The target is a bacterial thymidylate kinase: MVFVFEGIDGTGKTTLSKMVFSYYSSLFPGRVFWFSEPSETGLGKKLRDILKYSDFNLNIFEQVLLFDADRSYFVRNVLLPVMREDNIVIVDRSFISTYAYQILNVEDESLRRLLIDVTEFSTNGVFFDVVLFFDCEVEISLGRRKEKDNFESQGFDFLNRVRENYKQFLLSGHRKIGRVVNIDASKSLEEVYEGVIKVFREFVGDVG

The starting binder is an antibody Fv with heavy and light chains: VH: EVQLQQSGPELVKPGASVKMSCKASGYTFGMFRIHWVKQKPGQGLEWIGYIEPGLGSTKYNEKFKGKATLTSDKSSSTAYMELSSLTSEDSAVYYCARGYTMRYWGQGTLVTVSA VL: DIVMTQSPATLSVTPGDRVSLSCRASQSIVKQLHWYRQKSHESPRLLIKYAYALESGIPSRFSGSGSGSDFTLSINSVEPEDVGVYYCQNNQTYPLTFGSGTKLEIK

The predicted pose of the binder on its target:
């Protein structure tokens, strides 16, 4: 079972994904996996530096190609080998982020379709049982963040557009996504955590 | 290999109760819900409810409240369904199935209610 | 309760035919629809989950489509082993509900 955590930074997404990972790892030792994108592979680490922290003025096309290259490598070598029904796989960001941050901002229809096709291929063989979308007002998320990368530093208007892109994409559905759950990230960490655990309980029991 | 092994056929009289079993193997029993499904001869499928074996929590189709009782025993990795106050309408094959998508099914338990 | 309506009730085909089975929900279930096949004297078998996703071990001649309230299961070249009753299932809300089934037969 694969659970994907999506949303802009400052929503508690990464912290909560790790809390849930720790909880279920205690219940089902050796059957719970946590990953993030850009990946922690050797390739992914280099691409993360280029994409998030470099001075290169990458356009949307270049950004998508680099994210998808890392994703294709990560999916083939790391994700697919552990994708089993009785494994709990938690992924902090996936191809939905590329739609929200890049693809849905492309106005040219022909270019957008090309990028969609490439991105779809980068996750060949993948199915996400649940996408948890962590949503709150951008003002709240900005107030929580201590560190910014190239994408999060683009200001309020950009991040609000990304938030709306997430909503648009997830509302329309996708063939690689089973269930979408909206998480109100404006609540306290404890409240949001309890809500996330309730979602997991639909798919995974509490004791082994 | 995941398997759900159900108890054998039951021939019972009207007004009696019957308790059938679904023994799970090949996975951690508490990890997944066990669903129960009714199929009358030559007819379709009807969802009865589920049990969460770890905590014993249940959810029932309203039509089966008071008729069906779902329980489980973690030590034997077995889920149970008891049907009470049997009538001819309860004559059916009863399946157990595992998981949110009901990927694994038992072979079914035939219950025949006959005077 | 969400009512699942399947058509046709029976479909008689020749091996190699392309066929489509229809399933309609009484209200939107988005993509929370599963397809099962039940062969004679057997338990149901999951074929397609979430309207589109082919279950592991199911031949690629099977496919699913649709969203909202109208769904289709397609077999692009029917084989004799595909005989059975096909059920769609609402997975959006409880109680979980099944369609009445479409019986697929070989002429």
């Amino acid at each position: 079972m694969v659970f994907v955590f999506e949303g802009i930074d400052g929503t508690g997404k990464t912290t909560l994904s790790k809390m849930v990972f720790s909880y279920y790892s205690s219940l089902f030792p050796g059957r719970v996996f946590w990953f993030s994108e850009p990946s922690e592979t050797g390739l992914g680490k280099k691409l993360r530096d280029i994409l998030k922290y470099s001075d290169f003025n990458l356009n949307i096309f270049e950004q998508v190609l680099l994210f998808d290259a890392d994703r294709s490598y990560f999916v083939r070598n790391v994700l697919l080998p552990v994708m089993r029904e009785d494994n709990i796989v938690i992924v902090d960001r996936s191809f939905i982020s590329t739609y929200a941050y890049q693809i849905l901002n492309v106005e040219d229809e022909s270019l957008r379709r090309l990028l969609i096709d490439v991105t779809e291929f980068s996750t060949n063989g993948v199915f996400f049982d649940v996408v948890l979308f962590f949503d709150c007002e951008v003002e709240i998320s900005l107030g929580r963040r201590k560190e910014k990368d190239n994408f999060e530093s683009q200001g309020f208007d950009f991040l609000n557009r990304v938030r709306e892109n997430y909503k648009q994409f997830l509302l329309s559905g996708h063939r690689k996504i089973g269930r979408v759950v909206n998480i109100d990230a404006s609540k306290s960490l404890e409240e949001v955590y309890e809500g996330v655990i309730k979602v997991f309980r639909e798919f995974v029991g509490d004791v082994g | 290999e995941v398997q759900l092994q159900q108890s054998g056929p039951e021939l019972v009289k009207p007004g009696a109760s019957v308790k059938m079993s679904c023994k799970a193997s090949g996975y951690t029993f508490g990890m997944f819900r066990i669903h129960w499904v009714k199929q009358k001869p030559g007819q379709g499928l009807e969802w009865i409810g589920y049990i969460e074996p770890g905590l014993g929590s249940t959810k029932y189709n309203e039509k089966f409240k008071g008729k069906a009782t779902l329980t489980s025993d973690k030590s034997s990795s077995t889920a149970y369904m008891e049907l009470s106050s049997l009538t001819s309408e309860d004559s059916a094959v009863y399946y157990c199935a595992r998981g949110y998508t009901m990927r694994y099914w038992g072979q079914g338990t035939l219950v025949t209610v006959s005077a | 309760d969400i009512v699942m309506t399947q058509s046709p009730a029976t479909l008689s085909v020749t091996p190699g035919d392309r066929v489509s089975l229809s399933c309609r929900a009484s209200q939107s279930i988005v993509k929370q629809l599963h397809w099962y096949r039940q062969k004679s004297h057997e338990s149901p078998r999951l074929l397609i989950k979430y309207a589109y996703a082919l279950e592991s071990g199911i031949p690629s001649r099977f496919s699913g489509s649709g969203s909202g309230s109208d769904f289709t299961l397609s077999i692009n070249s029917v084989e004799p082993e595909d005989v059975g009753v096909y059920y769609c299932q609402n997975n959006q809300t409880y109680p979980l509900t099944f369609g009445s089934g479409t019986k697929l037969e070989i002429k």

The site joins the target's C-terminal stretch, R201 to G208, to neighbouring loops and strands. The heavy chain meets nonpolar M1, F28, I88 and F203, acidic E85, D86, E202 and D206, and basic R179 and R201. The light chain lies against F127 and the loop from G173 to G178.

Numbering is sequential along each chain, not by an antibody scheme. Binder residues are marked heavy or light, and the template is the best design so far. All structures and binding effects here are predicted by computation, not measured in a laboratory.

## Design 1

Heavy M31S + heavy Y104W + light Y50L ranks far worse than the starting template. No reliable pose emerges. In the template, heavy M31 nestles among target F28, D86, I88 and V204, light Y50 rests against F127 and G178, and heavy Y104 only grazes E85. Serine and leucine probably leave nonpolar surface uncovered, though the bulkier tryptophan may also contribute.

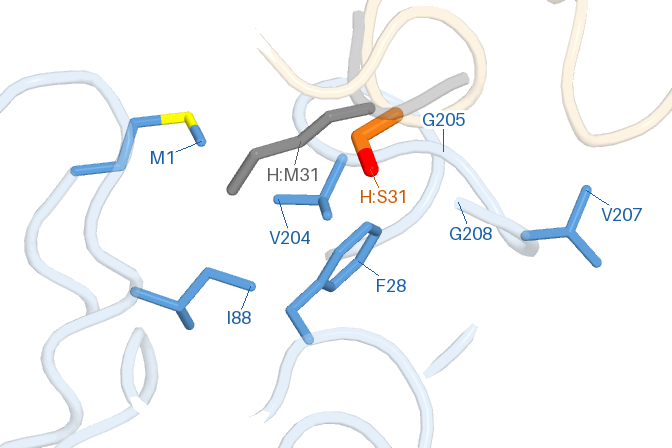
Heavy M31S is laid onto the template's pose near target F28, I88 and V204, with the old side chain gray, the new one orange and target residues blue. The close-ups each come from a single predicted structure, whose polar contacts are dashed; the text goes by what most predictions agree on, which may be fewer bonds.

## Design 2

With heavy Y100R + light Y50E, predicted binding is greatly reduced. Heavy Y100 hydrogen-bonds to target R179 and lies against E202 and F203. Arginine instead brings a like charge near R179 and forms a salt bridge with D206, while light E50 scarcely reaches F127 and G178. The pose shifts, and the heavy chain loses contacts with target M1, F28 and V204. Charged side chains seem poor substitutes for these rings.

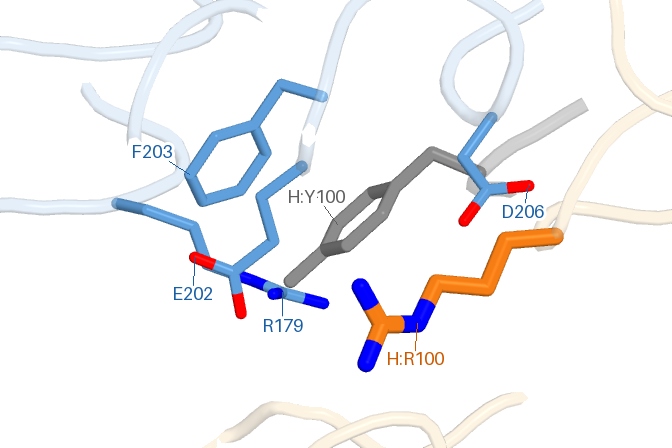
Heavy Y100R is shown with target R179, E202, F203 and D206.

## Design 3

Heavy E52W + light K31Y ranks far worse, with no dependable placement on the target. Tryptophan cannot keep the salt bridge from heavy E52 to target R201, and tyrosine puts a rigid ring where flexible light K31 meets G173. Lost charge or added bulk could be responsible.

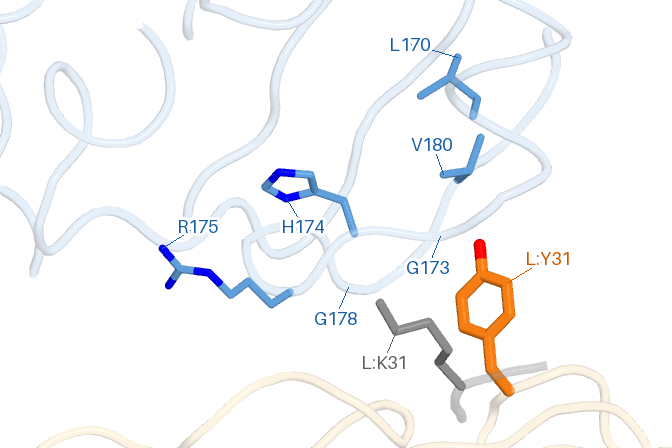
Light K31Y is shown beside target G173, H174 and R175.

## Design 4

Predicted binding is improved by light Y52N + light L96R. Asparagine keeps the tyrosine's contact with target R175, and light K31 gains a hydrogen bond to the backbone of G173. Light position 96 has no lasting target contact before or after. A smaller neighbour may let the loop settle against the light chain, but neither replacement is tested alone. Both enter the template.

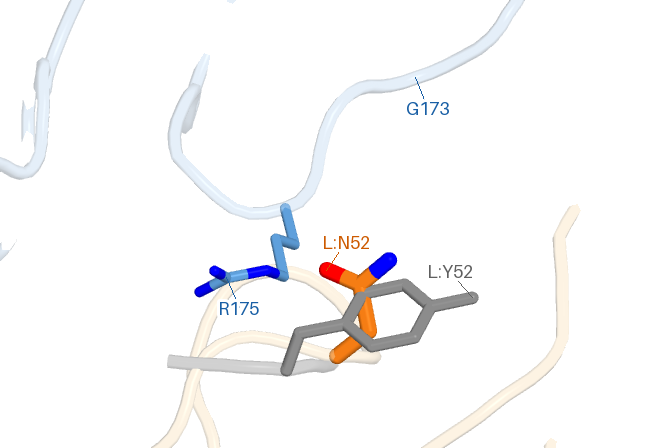
Light Y52N is shown with target G173 and R175.

## Design 5

Light K31Q + light K49Y greatly reduces predicted binding. The resulting pose is too uncertain to read. In the template, light K31 hydrogen-bonds to the backbone of target G173 and H174, and light K49, a framework residue, leans on F127. Both replacements remove a positive charge. Lysine's ammonium group may suit the loop's backbone carbonyls better than a neutral side chain does.

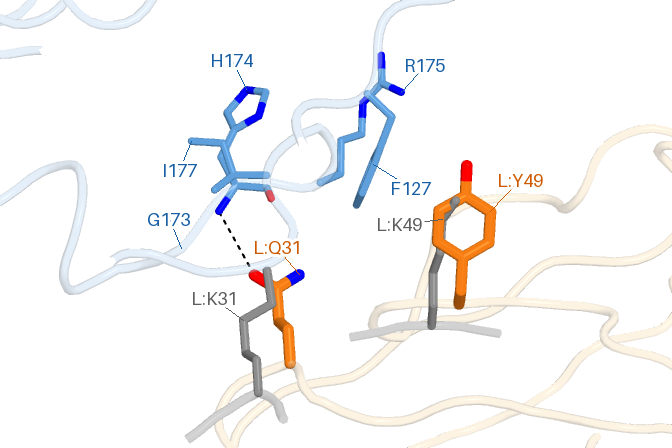
Light K31Q and light K49Y are shown near target F127, G173 and H174.

## Design 6

Heavy L55K + light N91S ranks better. Leucine merely touches target D206, whereas lysine keeps that contact and adds a salt bridge, a plausible source of the gain. Light S91 brushes R179, which the asparagine does not steadily reach, and light Y94 gains a hydrogen bond to E202. There are apparent costs: heavy E52 comes near the like charge of D206, and heavy M31 loses I88 and V204. The pair is carried forward.

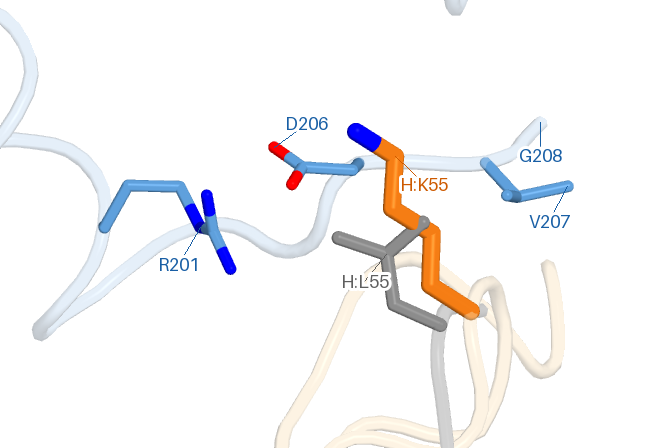
Heavy L55K is shown with target R201 and D206.

## Design 7

For heavy R98T + light Y50D, predicted binding is sharply reduced. The model finds no convincing complex. Threonine cannot form the salt bridge that heavy R98 makes with target E85. Aspartate offers little of the surface that light Y50 spreads across F127, G178 and R179, and it may be repelled by nearby D129.

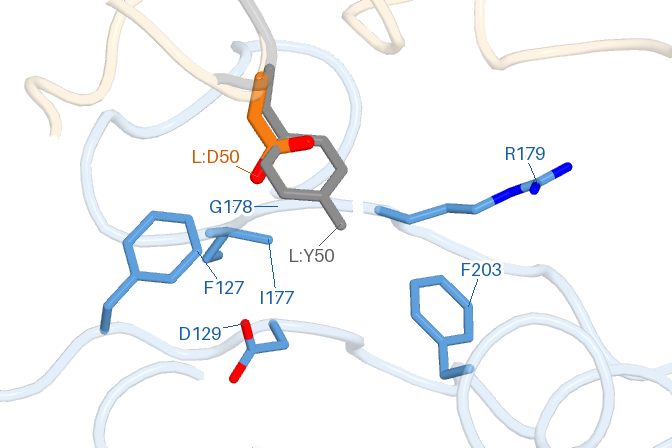
Light Y50D is laid onto the template's pose near target F127, D129, G178 and R179.

## Design 8

Heavy R33V + light Q32W + light Y50T ranks far worse and yields no trustworthy pose. Heavy R33 forms a salt bridge with target E202 and a hydrogen bond to the backbone of R201, and valine's side chain can do neither. Threonine removes the light Y50 ring from F127, while tryptophan may crowd R179 where light Q32 touches it. Their separate effects are unknown.

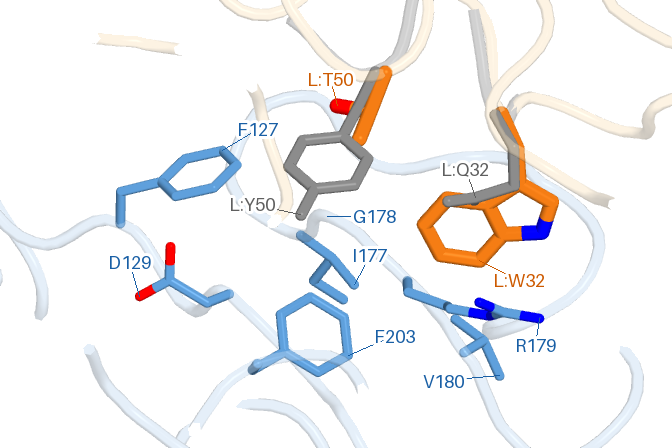
Light Y50T and light Q32W are laid onto the template's pose near target F127, G178 and R179.

## Design 9

Heavy T28P + heavy R33K + light E55M improves predicted binding. Proline stays against target F28 and trades threonine's contact with G208 for one with R31. Heavy K33 keeps the arginine's interactions with R201 and E202 and adds a hydrogen bond to the E202 backbone. Light position 55 makes no steady target contact with either residue.

Elsewhere, heavy M31 regains I88, heavy R98 adds a salt bridge to D86, and heavy E52 no longer sits close to D206. Heavy F32 loses E85, and light K31 its hydrogen bond to G173. The benefit cannot be assigned to one replacement, and all three join the template.

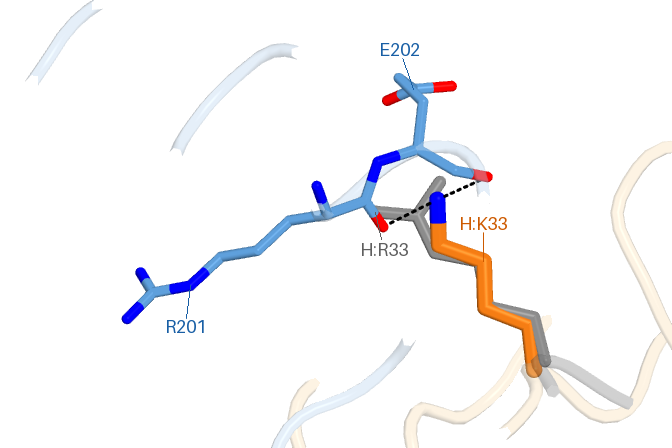
Heavy R33K is shown with target R201 and E202.

## Design 10

Heavy F32Y + heavy R98L ranks worse. Tyrosine keeps the phenylalanine's contact with target M1 and adds hydrogen bonds to the backbone of E85 and D86, but leucine gives up the arginine's salt bridges to those same residues. Light K49 and light M55 now reach E85, the lysine through a salt bridge. The new contacts apparently do not make up for heavy R98.

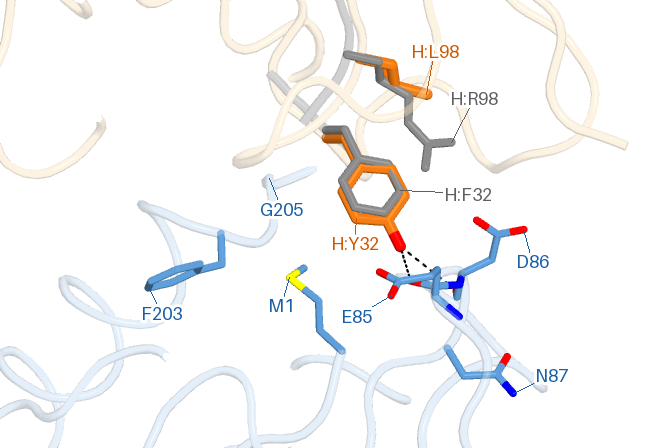
Heavy F32Y and heavy R98L are shown with target M1, E85 and D86.

## Design 11

Predicted binding is reduced with heavy Y100D + heavy R103K + light Y94H. Aspartate still touches target F203 but lacks the tyrosine's hydrogen bond to R179 and its contact with E202. Heavy K103 reaches E85 without the arginine's salt bridge. Light H94 loses the hydrogen bond to E202, and the salt bridge from heavy K33 to that residue also disappears. The decline may reflect several of these losses together.

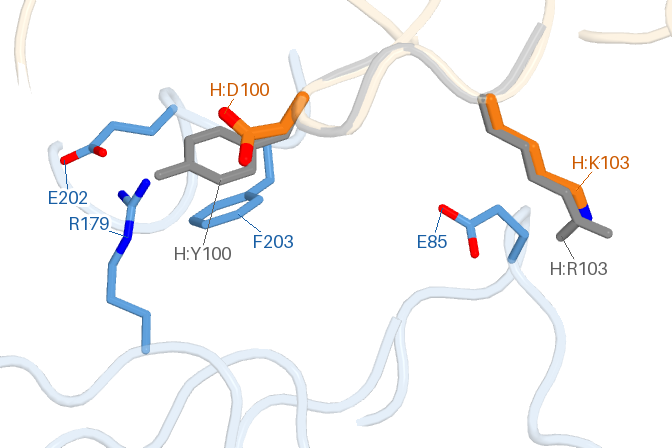
Heavy Y100D and heavy R103K are shown with target E85, R179, E202 and F203.

## Design 12

Heavy G54P + light Y94V leaves predicted binding essentially unchanged. Proline exchanges glycine's backbone hydrogen bond with target G208 for contact with V207, and valine does not reach E202. The heavy K33 salt bridge and the heavy Y100 hydrogen bond to R179 vanish too. The contacts do not readily explain the tie, which suggests that these bonds are not all indispensable. The template is kept.

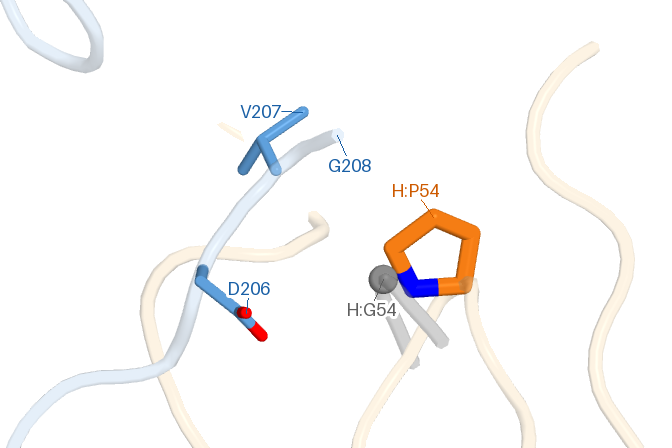
Heavy G54P is shown with target D206, V207 and G208.

## Design 13

Heavy P28Y + heavy K33E + heavy R103N ranks far worse. No credible binding arrangement is found. Glutamate reverses the charge facing target E202, asparagine removes the charge paired with E85, and tyrosine is much larger than the proline beside target F28 and R31. Electrostatic mismatch is a likely cause, possibly joined by crowding.

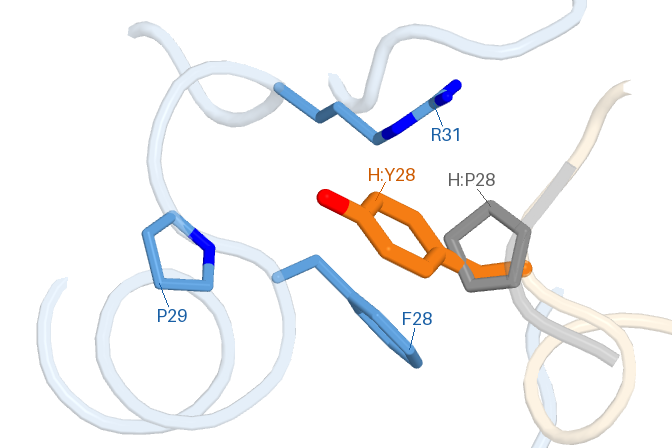
Heavy P28Y is laid onto the template's pose near target F28, P29 and R31.

## Design 14

With heavy G26D + light Y50R, predicted binding is much reduced. Heavy D26 makes a backbone hydrogen bond to target R31, which glycine only skims. Light R50 keeps the tyrosine's contacts with F127 and G178 and adds a salt bridge to D129. Light K31 and light K49 gain polar contacts too, but heavy F32 loses M1 and heavy K33 loses its contact and salt bridge with E202. The local gains may come at the expense of the heavy chain's fit.

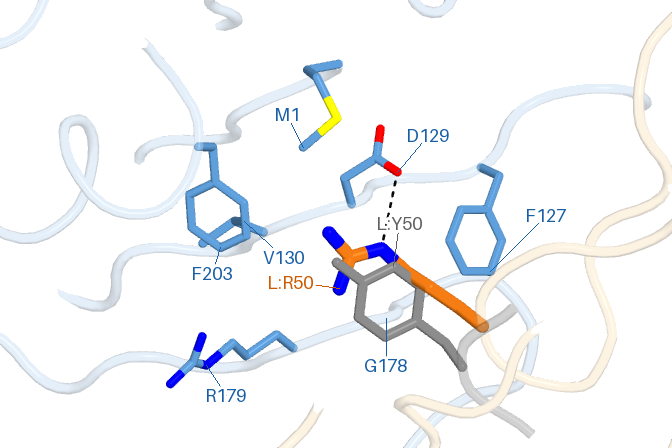
Light Y50R is shown with target F127, D129 and G178.

## Design 15

Heavy M31E + light Y50I ranks far worse. The pose shifts, and glutamate leaves the methionine's place among target F28, R31, D86 and I88 to meet Y23, L27 and R201. Isoleucine still touches F127 and G178. Heavy F32 moves from M1 and D86 to F28 and V204, and heavy P28 loses target R31. An acid probably fits badly in a partly nonpolar hollow bordered by D86.

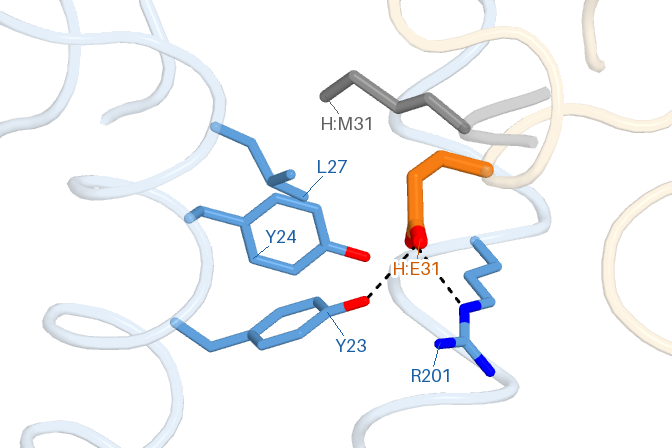
Heavy M31E is shown near target Y23, L27 and R201, with the old binder laid onto the new pose.

## What the target favors

Design 9 is the best overall, ranking far better than the start with a confidently predicted interface. It carries heavy T28P + R33K + L55K and light Y52N + E55M + N91S + L96R.

Its sequence is: VH: EVQLQQSGPELVKPGASVKMSCKASGYPFGMFKIHWVKQKPGQGLEWIGYIEPGKGSTKYNEKFKGKATLTSDKSSSTAYMELSSLTSEDSAVYYCARGYTMRYWGQGTLVTVSA VL: DIVMTQSPATLSVTPGDRVSLSCRASQSIVKQLHWYRQKSHESPRLLIKYANALMSGIPSRFSGSGSGSDFTLSINSVEPEDVGVYYCQNSQTYPRTFGSGTKLEIK

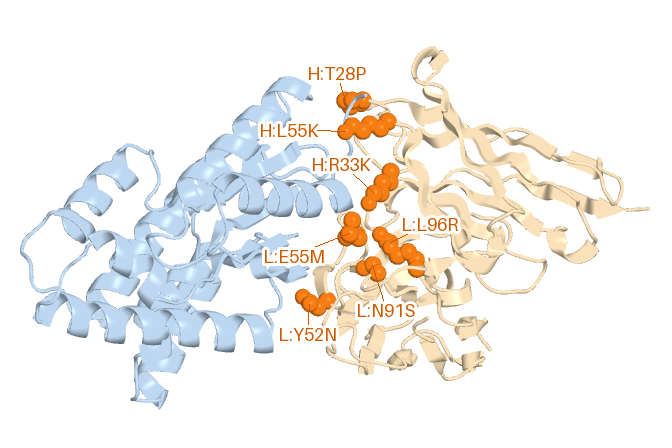
The whole final complex is shown with the target pale blue, the binder pale orange and the side chains that differ from the start as orange spheres.

The predictions favor positive side chains opposite the target's acids: heavy R98 at E85 and D86, heavy R103 at E85, heavy K33 at E202, heavy K55 at D206 and light K49 at D129. They also favor nonpolar and aromatic cover, with heavy P28 and M31 around target F28, heavy F32 on M1, heavy Y100 between R179 and F203, and light Y50 over F127 and G178. The target loop from H174 to G178 appears to suit polar side chains that bond to its backbone, here light K31, Q32 and N52. Heavy 54 and light 94 seem more tolerant.

The predictions disfavor removing or reversing those positive charges, making heavy 31 small or acidic, and replacing the tyrosines at heavy 100 or light 50. Every design that replaces light Y50 ranks far worse, although each carries other replacements, so this and the other preferences remain inferences. A new salt bridge appears to help little when the established contacts are disturbed to make it.